# Substitutions in a minibinder designed against the antitoxin RelB

The starting design is an 84-residue helical minibinder that lies along a strand near the N-terminus of its target, the bacterial addiction module antitoxin RelB. Every structure and binding effect here is a computational prediction, not an experimental measurement.

Target: MEVRYSIALHPSVHKEDLPKLDKMWRRKIRDSVRSKLTTAPELFGVPLRQTLGGLRKLRVGDYRVIYQIEKKVVQILIISHRSVVYKDILKRIH

Starting design: MSREERRELLEAAEAFIFQYHSLGFSLEEAMRLAAEALRRGERVPPGYPSPEVMRREMARASPRERRRYRRVFRAARRLLRELQ

Co-folded model of the target and the binder:
Amino acid sequence: MEVRYSIALHPSVHKEDLPKLDKMWRRKIRDSVRSKLTTAPELFGVPLRQTLGGLRKLRVGDYRVIYQIEKKVVQILIISHRSVVYKDILKRIH
Amino acid sequence: MSREERRELLEAAEAFIFQYHSLGFSLEEAMRLAAEALRRGERVPPGYPSPEVMRREMARASPRERRRYRRVFRAARRLLRELQ
Repeated sequence: MEVRYSIALHPSVHKEDLPKLDKMWRRKIRDSVRSKLTTAPELFGVPLRQTLGGLRKLRVGDYRVIYQIEKKVVQILIISHRSVVYKDILKRIH
Repeated sequence: MSREERRELLEAAEAFIFQYHSLGFSLEEAMRLAAEALRRGERVPPGYPSPEVMRREMARASPRERRRYRRVFRAARRLLRELQ
């Protein structure tokens, strides 16, 4: 599919989330972001409900990519393991 | 193009290449994706890593990390030359 969206990573994704990932998971997440979030982020990610309106979740195996869409930029806010992702949302997102 | 416009485009290129490279794209792939973003007139939002943030982080970075940042900056300059 054609690339239609650009990617921006929250500072904490750069500093905290990506360094924790091993090489295999970083590659899998990169490939999913390229194929799904640069092309049709409204189609591939599911909206989070209620108190977290505006946020979307993309599943990549055991990991979750939490993002929001502003114009043509997908703003990735969190990349974390499914077991802690909602805790990370509450801590990082106001 | 004006000097200020060139500076703005360079900074946008640096920012986008940094985003994609941090995700694990090769520099060549990051440059291609950044070029598409620039052609669409897209910019990394305020508060996200910018050239200013990257330069600040370089001051504290290991020699290995500083080399990575410098490669991003060089790739951005190369990208702009290719767009002109």

From the binder's first helix, Gln19 and Tyr20 hydrogen-bond to the strand's backbone at Leu9 and Ile7, while Phe18 and Ser22 meet the target's His14. In the following loop, Phe25 rests against the target's Arg30 and Arg34. The second helix covers the target's Val3 and Arg4, and the loop after it sets Glu42 beside the target's Ser6 and Tyr48 across Ala8, Leu9, His10 and Gln75. From the third helix, Glu57 forms a salt bridge with the target's Lys15.

Each mutant is built on and compared with the best design so far, the working design. All substitutions are in the binder.

1. With Phe25→Tyr/Glu57→Lys, the binder is predicted to grip the target far worse. It cannot be placed reliably, so there are no new contacts to read. A lysine facing the target's Lys15 would turn attraction into repulsion, but the hydroxyl added near Arg30 and Arg34 may also contribute.

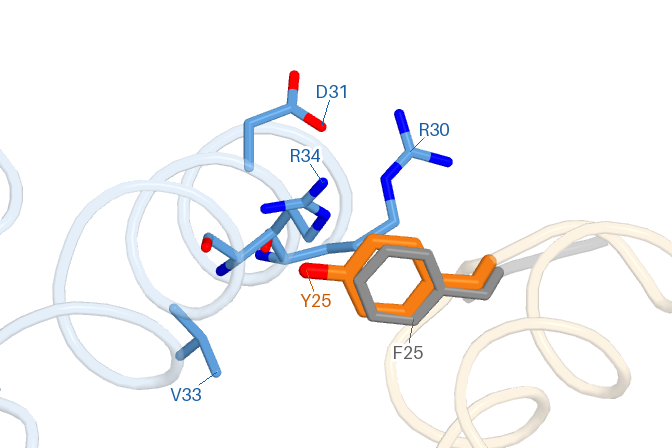
Phe25→Tyr, overlaid on the earlier design's pose, with the old side chain in gray, the new one in orange and target residues including Arg30 and Arg34 in blue. These views use one predicted model apiece and draw its polar contacts as dashes; the description keeps to bonds found in a majority of the models.

2. Carrying Gln19→Phe/Leu23→Tyr, the binder forms a modelled interaction far weaker than the working design's, and its position becomes uncertain. Gln19 hydrogen-bonded to the target's Leu9 backbone and His14, which a phenylalanine side chain cannot do. Tyrosine may also be too bulky where Leu23 met Leu9.

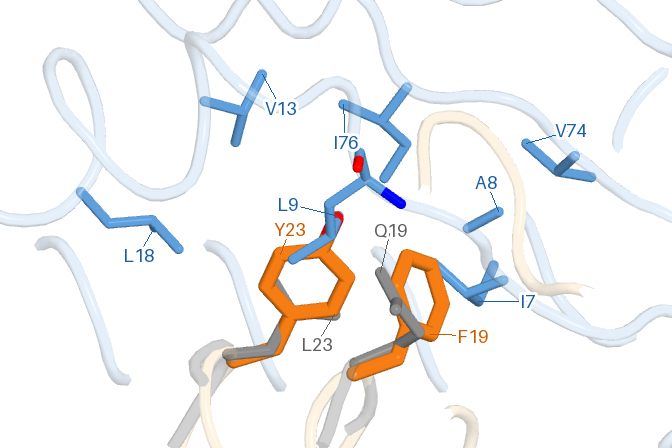
Gln19→Phe/Leu23→Tyr, overlaid on the earlier design's pose, near the target's Ile7, Ala8, Leu9 and Leu18.

3. Against the target, Tyr48→Arg makes for a much worse predicted binder. The ring covered the target's Ala8, Leu9, His10 and Gln75, whereas arginine finds no lasting contact, and the hydrogen bonds from Gln19 to His14 and Arg40 to Val3 also disappear. A flexible, charged chain seems a poor replacement for a flat ring here.

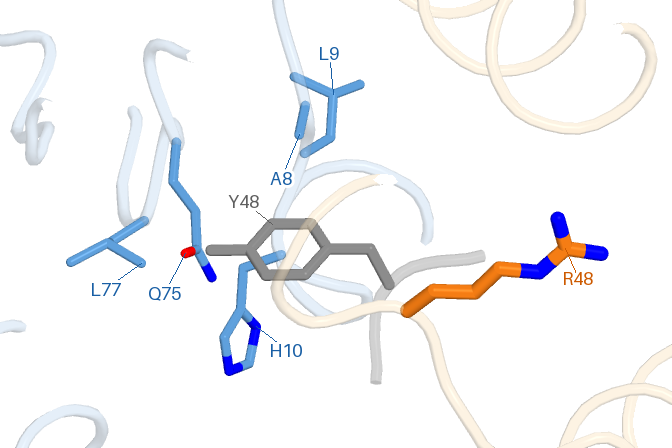
Tyr48→Arg beside the target's Ala8, Leu9, His10 and Gln75.

4. With Ser22→Ala/Phe25→Tyr, the computed grip is far worse, and no dependable binding mode emerges. Alanine lacks the hydroxyl that bonded to the target's His14. Tyr25 has now appeared in both this mutant and the first, but never alone, so its share of the damage is unknown.

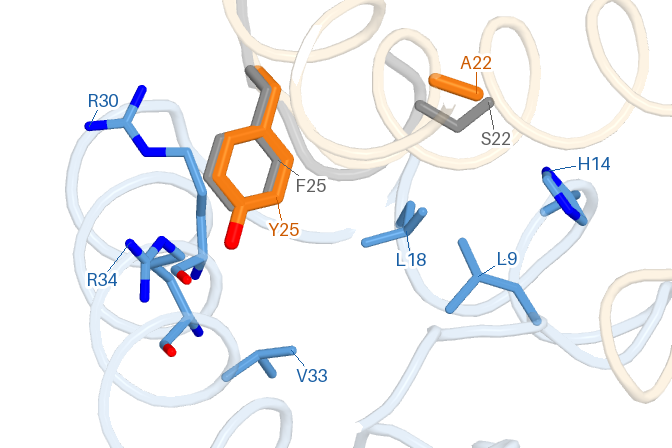
Ser22→Ala/Phe25→Tyr, overlaid on the earlier design's pose, with the target's His14, Arg30 and Arg34.

5. Carrying Glu57→Tyr, the binder is expected to interact far more weakly than the working design. This substitution alone leaves its placement in doubt. Tyrosine has no negative charge to offer the target's Lys15, which suggests that the salt bridge helps anchor the complex.

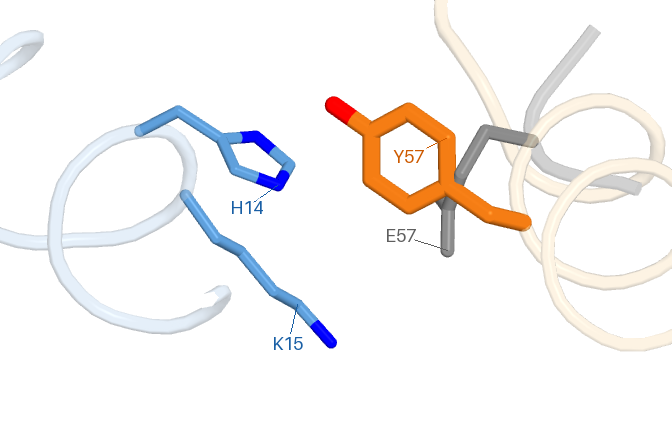
Glu57→Tyr near the target's His14 and Lys15.

6. Leu23→Val/Glu57→Leu makes for a far poorer binder in the prediction, again without a trustworthy arrangement on the target. Valine shortens the side chain that reached the target's Leu9, but losing the charge opposite Lys15 could be explanation enough.

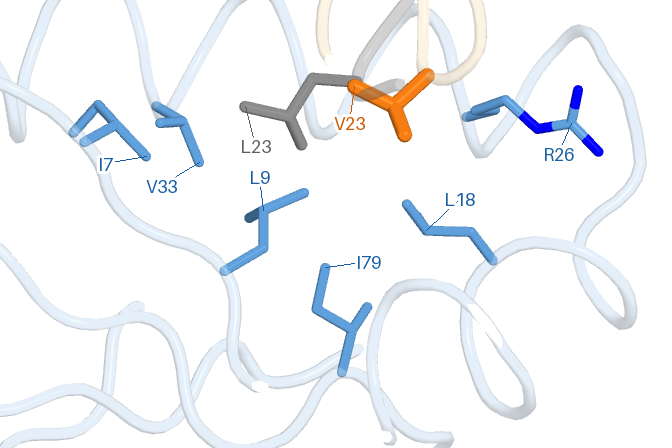
Leu23→Val among the target's Ile7, Leu9, Leu18 and Val33.

7. With Glu42→Ser/Tyr48→Phe, the binder is predicted to grip the target better. Phe48 gives up the hydrogen bond to the target's Gln75 but still lies against Ala8, Leu9, His10 and Gln75, so the hydroxyl appears dispensable. Ser42 only grazes Ser6, Lys72 and Val73, where glutamate bonded to Ser6 and leaned on Lys72. These thinner contacts do not explain the gain, and neither substitution can be credited alone. Both pass into the working design.

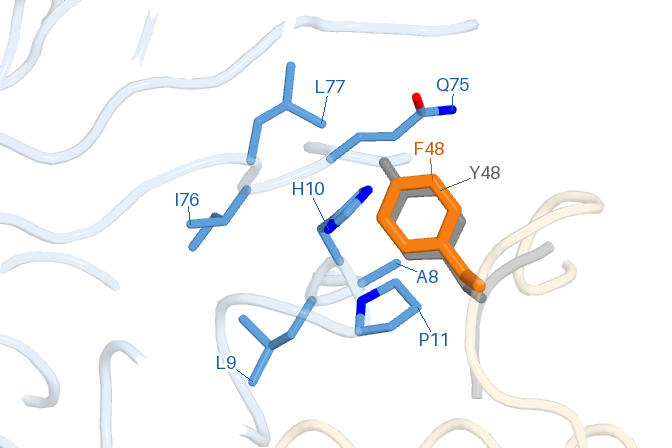
Tyr48→Phe with the target's Ala8, Leu9, His10 and Gln75.

8. Carrying Phe18→Glu/Phe48→Leu, the binder forms a far weaker computed interaction than the new working design, with no well-defined position. It loses both the ring against the target's His14 and the ring over Ala8 to His10, and either loss could be responsible.

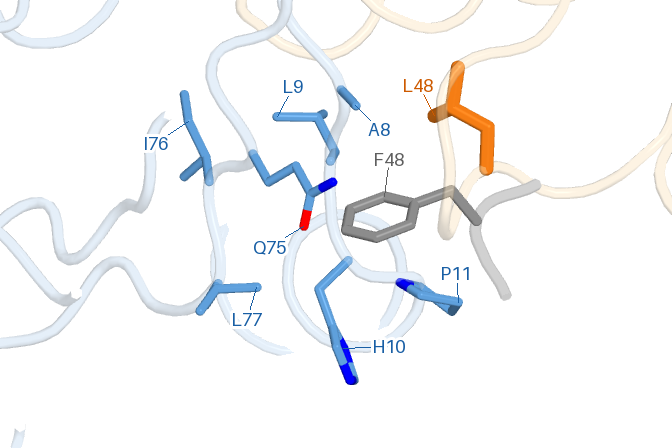
Phe48→Leu near the target's Ala8, Leu9, His10 and Gln75.

9. Against the target, Ser22→Tyr makes for a worse predicted binder, although it adds contacts. In place of serine's hydrogen bond to the target's His14, tyrosine bonds to that residue's backbone, lies against His14 and Leu18, and links its own backbone to Arg26. The contacts do not account for the decline; perhaps the site prefers something small.

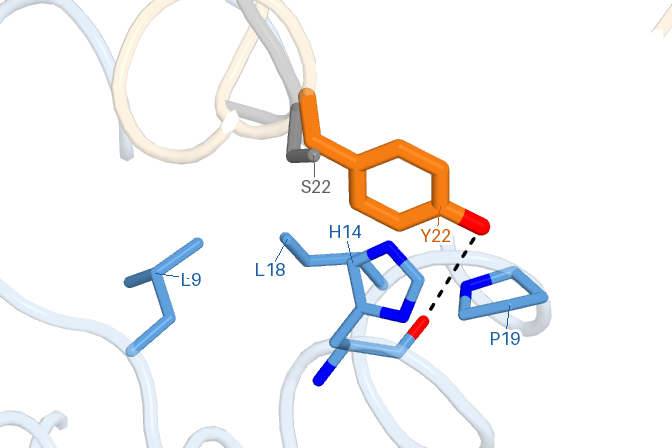
Ser22→Tyr beside the target's Leu9, His14, Leu18 and Pro19.

10. With Glu57→Ile, the modelled grip is far worse. Isoleucine makes no persistent contact where glutamate paired with the target's Lys15, and Ser22 loses its bond to neighboring His14. Every replacement of Glu57 so far has removed the negative charge, which is the likeliest common cause.

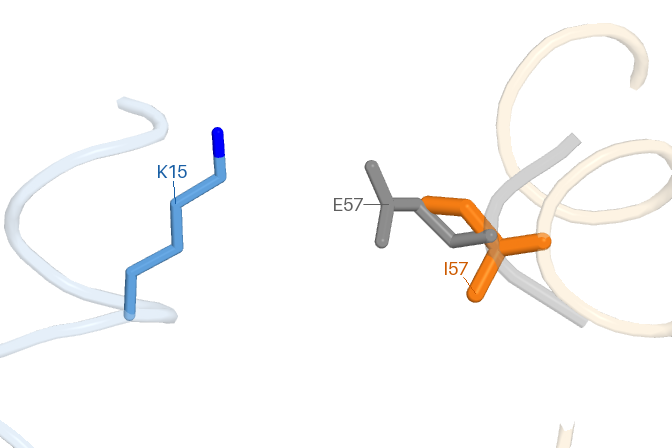
Glu57→Ile and the target's Lys15.

11. Carrying Gly24→Tyr/Val44→Trp, the binder is expected to interact far more weakly than the working design. Tyr24 keeps glycine's backbone bond to the target's Arg30 and adds contacts with Leu18 and Arg26, while Trp44 loses valine's light touch on Ala8. Gln19 and Pro49 both let go of His14. Bulky rings may distort these loops, since glycine in particular allows turns that other residues resist.

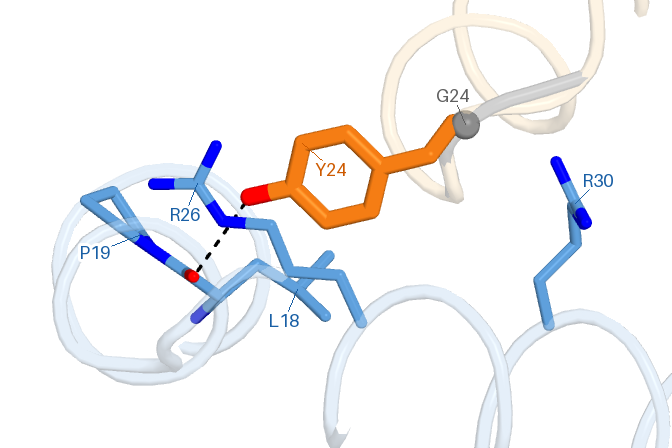
Gly24→Tyr with the target's Leu18, Pro19, Arg26 and Arg30.

12. Ser22→Leu makes for a worse binder in the calculation. Leucine sits against the target's Leu9 and His14, but its side chain cannot hydrogen-bond. As with tyrosine, extra bulk does not seem to repay the loss of serine's close polar fit.

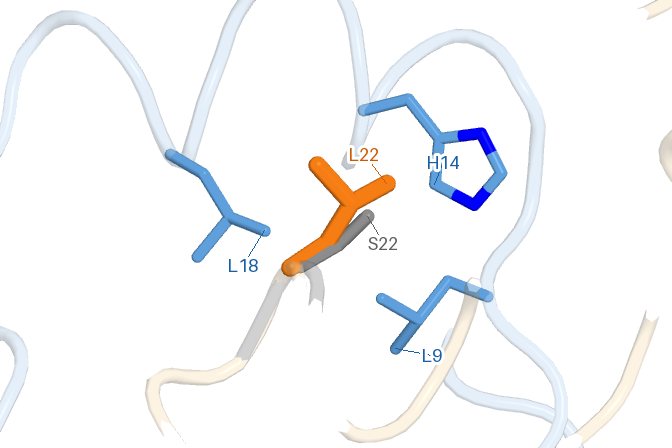
Ser22→Leu beside the target's Leu9, His14 and Leu18.

13. With Gln19→Asp/Leu33→Gln, the binder is predicted to grip the target about the same. Asp19 preserves the hydrogen bonds to the target's Leu9 backbone and His14, while Gln33 only brushes Val3, which leucine covered. Ser22 loses its bond to His14, so that bond is apparently not essential in every setting. The substitutions may be neutral or may offset each other, and neither is kept.

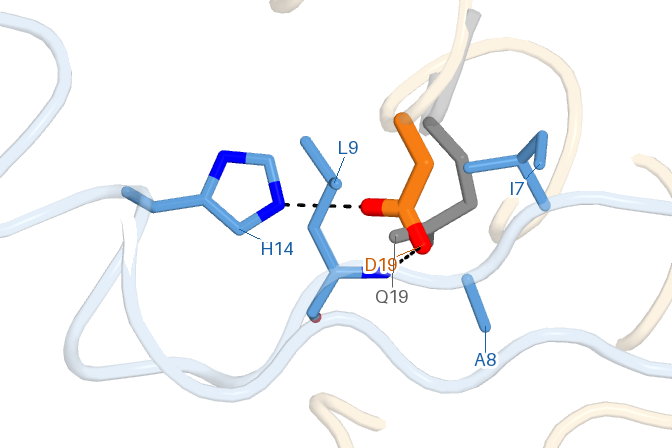
Gln19→Asp with the target's Ile7, Ala8, Leu9 and His14.

14. Carrying Phe48→Leu alone, the binder forms a modelled interaction far weaker than the working design's. Leucine reaches only the target's Ala8, abandoning Leu9, His10 and Gln75, and a new bond from Ser42 to Ser6 does not compensate. Hydrophobicity seems insufficient without the breadth of a ring. This substitution could by itself account for mutant 8.

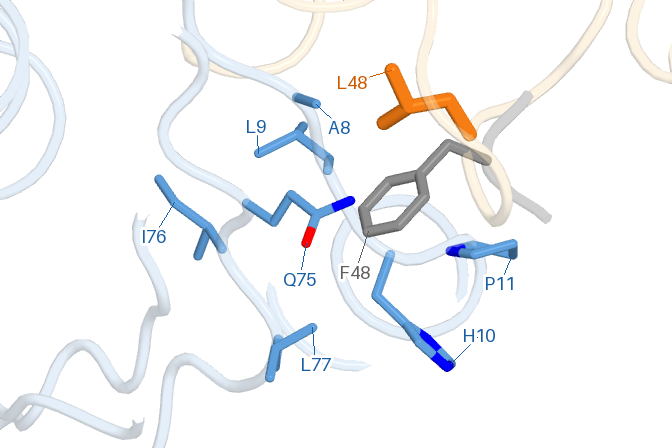
Phe48→Leu facing the target's Ala8, Leu9, His10 and Gln75.

15. Against the target, Ser42→Asp makes for a better predicted binder. Where serine made only glancing contacts, aspartate hydrogen-bonds to the target's Ser6 and nestles against it and Val73. A short carboxylate plausibly has the reach to accept that bond with little flexibility to lose. Asp42 joins the working design.

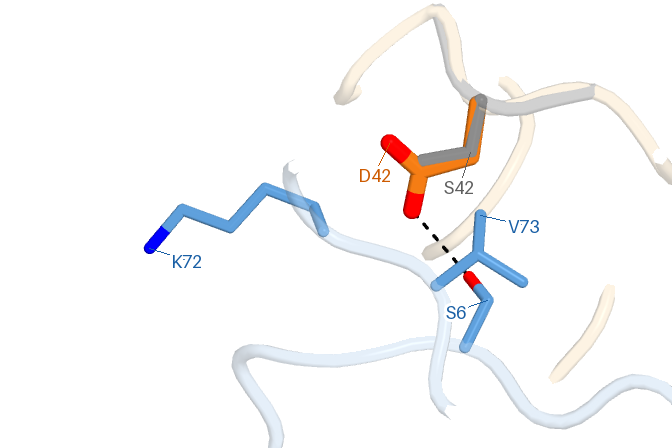
Ser42→Asp beside the target's Ser6, Lys72 and Val73.

16. With Phe18→Ile/Ser22→Thr, the computed grip is worse. Ile18 does not maintain the ring's contact with the target's His14, and Thr22, despite its hydroxyl, rests against Leu9 and His14 without serine's hydrogen bond. Leu23 gains contacts with the target's Leu18 and Val33, evidently too little to compensate.

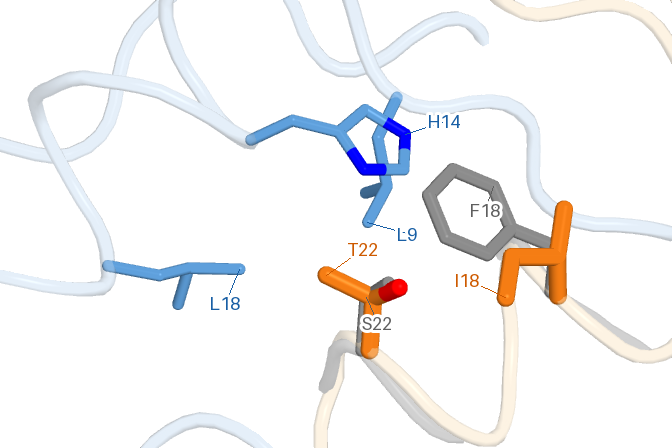
Phe18→Ile/Ser22→Thr near the target's Leu9, His14 and Leu18.

17. Carrying Phe18→Thr/Leu33→Tyr, the binder is expected to interact far more weakly than the working design. Tyr33 still covers the target's Val3, though Arg40 slips off Tyr5, and Thr18 only skims His14. The missing ring at position 18 is a natural suspect, but this pair does not isolate it.

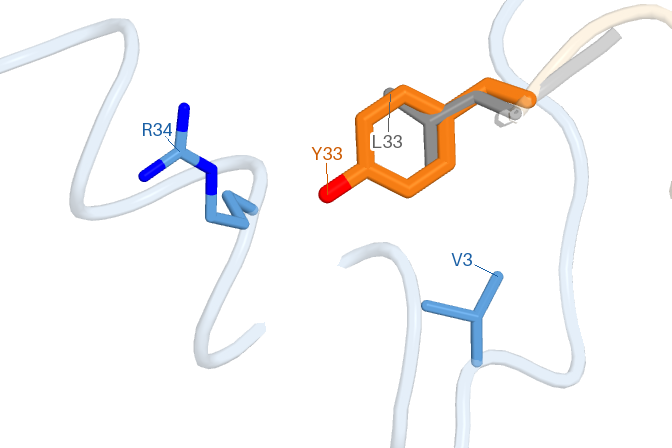
Leu33→Tyr with the target's Val3 and Arg34.

18. Phe18→Asn makes for a far worse predicted binder. Asparagine scarcely reaches the target's His14, and this time no other substitution shares the blame. Every replacement of Phe18 removes its broad contact with the histidine. The milder decline in the isoleucine mutant hints that hydrophobic character also helps, perhaps by supporting the binder's own fold.

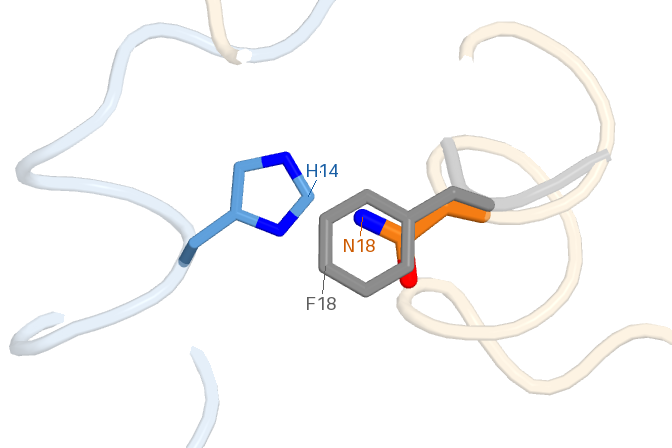
Phe18→Asn and the target's His14.

The best design overall is mutant 15, which differs from the start by Glu42→Asp/Tyr48→Phe. It is predicted to bind far better than the starting design, and its interface is modelled with confidence. In that model, Glu29 also forms a salt bridge with the target's Arg34, and Arg40 engages the target from Val3 to Ser6.

Final design: MSREERRELLEAAEAFIFQYHSLGFSLEEAMRLAAEALRRGDRVPPGFPSPEVMRREMARASPRERRRYRRVFRAARRLLRELQ

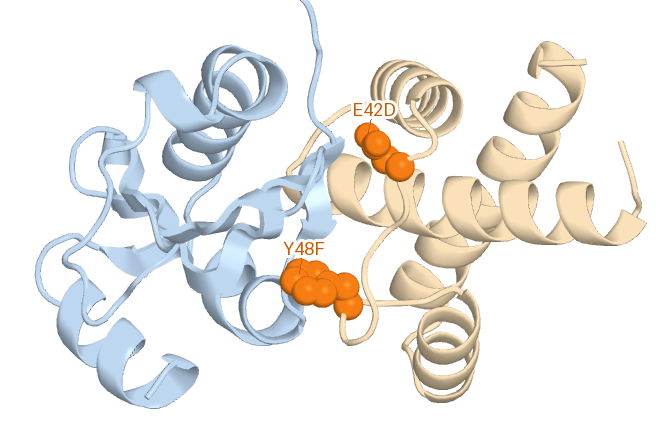
The whole final complex, with the target in pale blue, the binder in pale orange and the side chains that differ from the start as orange spheres.

For this target, the predictions favor an aromatic ring at binder position 48 over the target's Ala8, Leu9, His10 and Gln75, another at 18 against His14, and glutamate at 57 opposite Lys15. They prefer serine at 22 beside His14, and aspartate over serine at 42 beside Ser6. Position 19 appears to suit a polar side chain that can bond to the target's Leu9 backbone. Tyr20, Leu23, Gly24, Phe25 and Arg40 also carry the interface, but were changed only in pairs or not at all, so their requirements are less certain. The predictions argue against removing the charge at 57, giving up either ring, enlarging residue 22, or putting bulky aromatics at 24 and 44 together, even when such substitutions add contacts.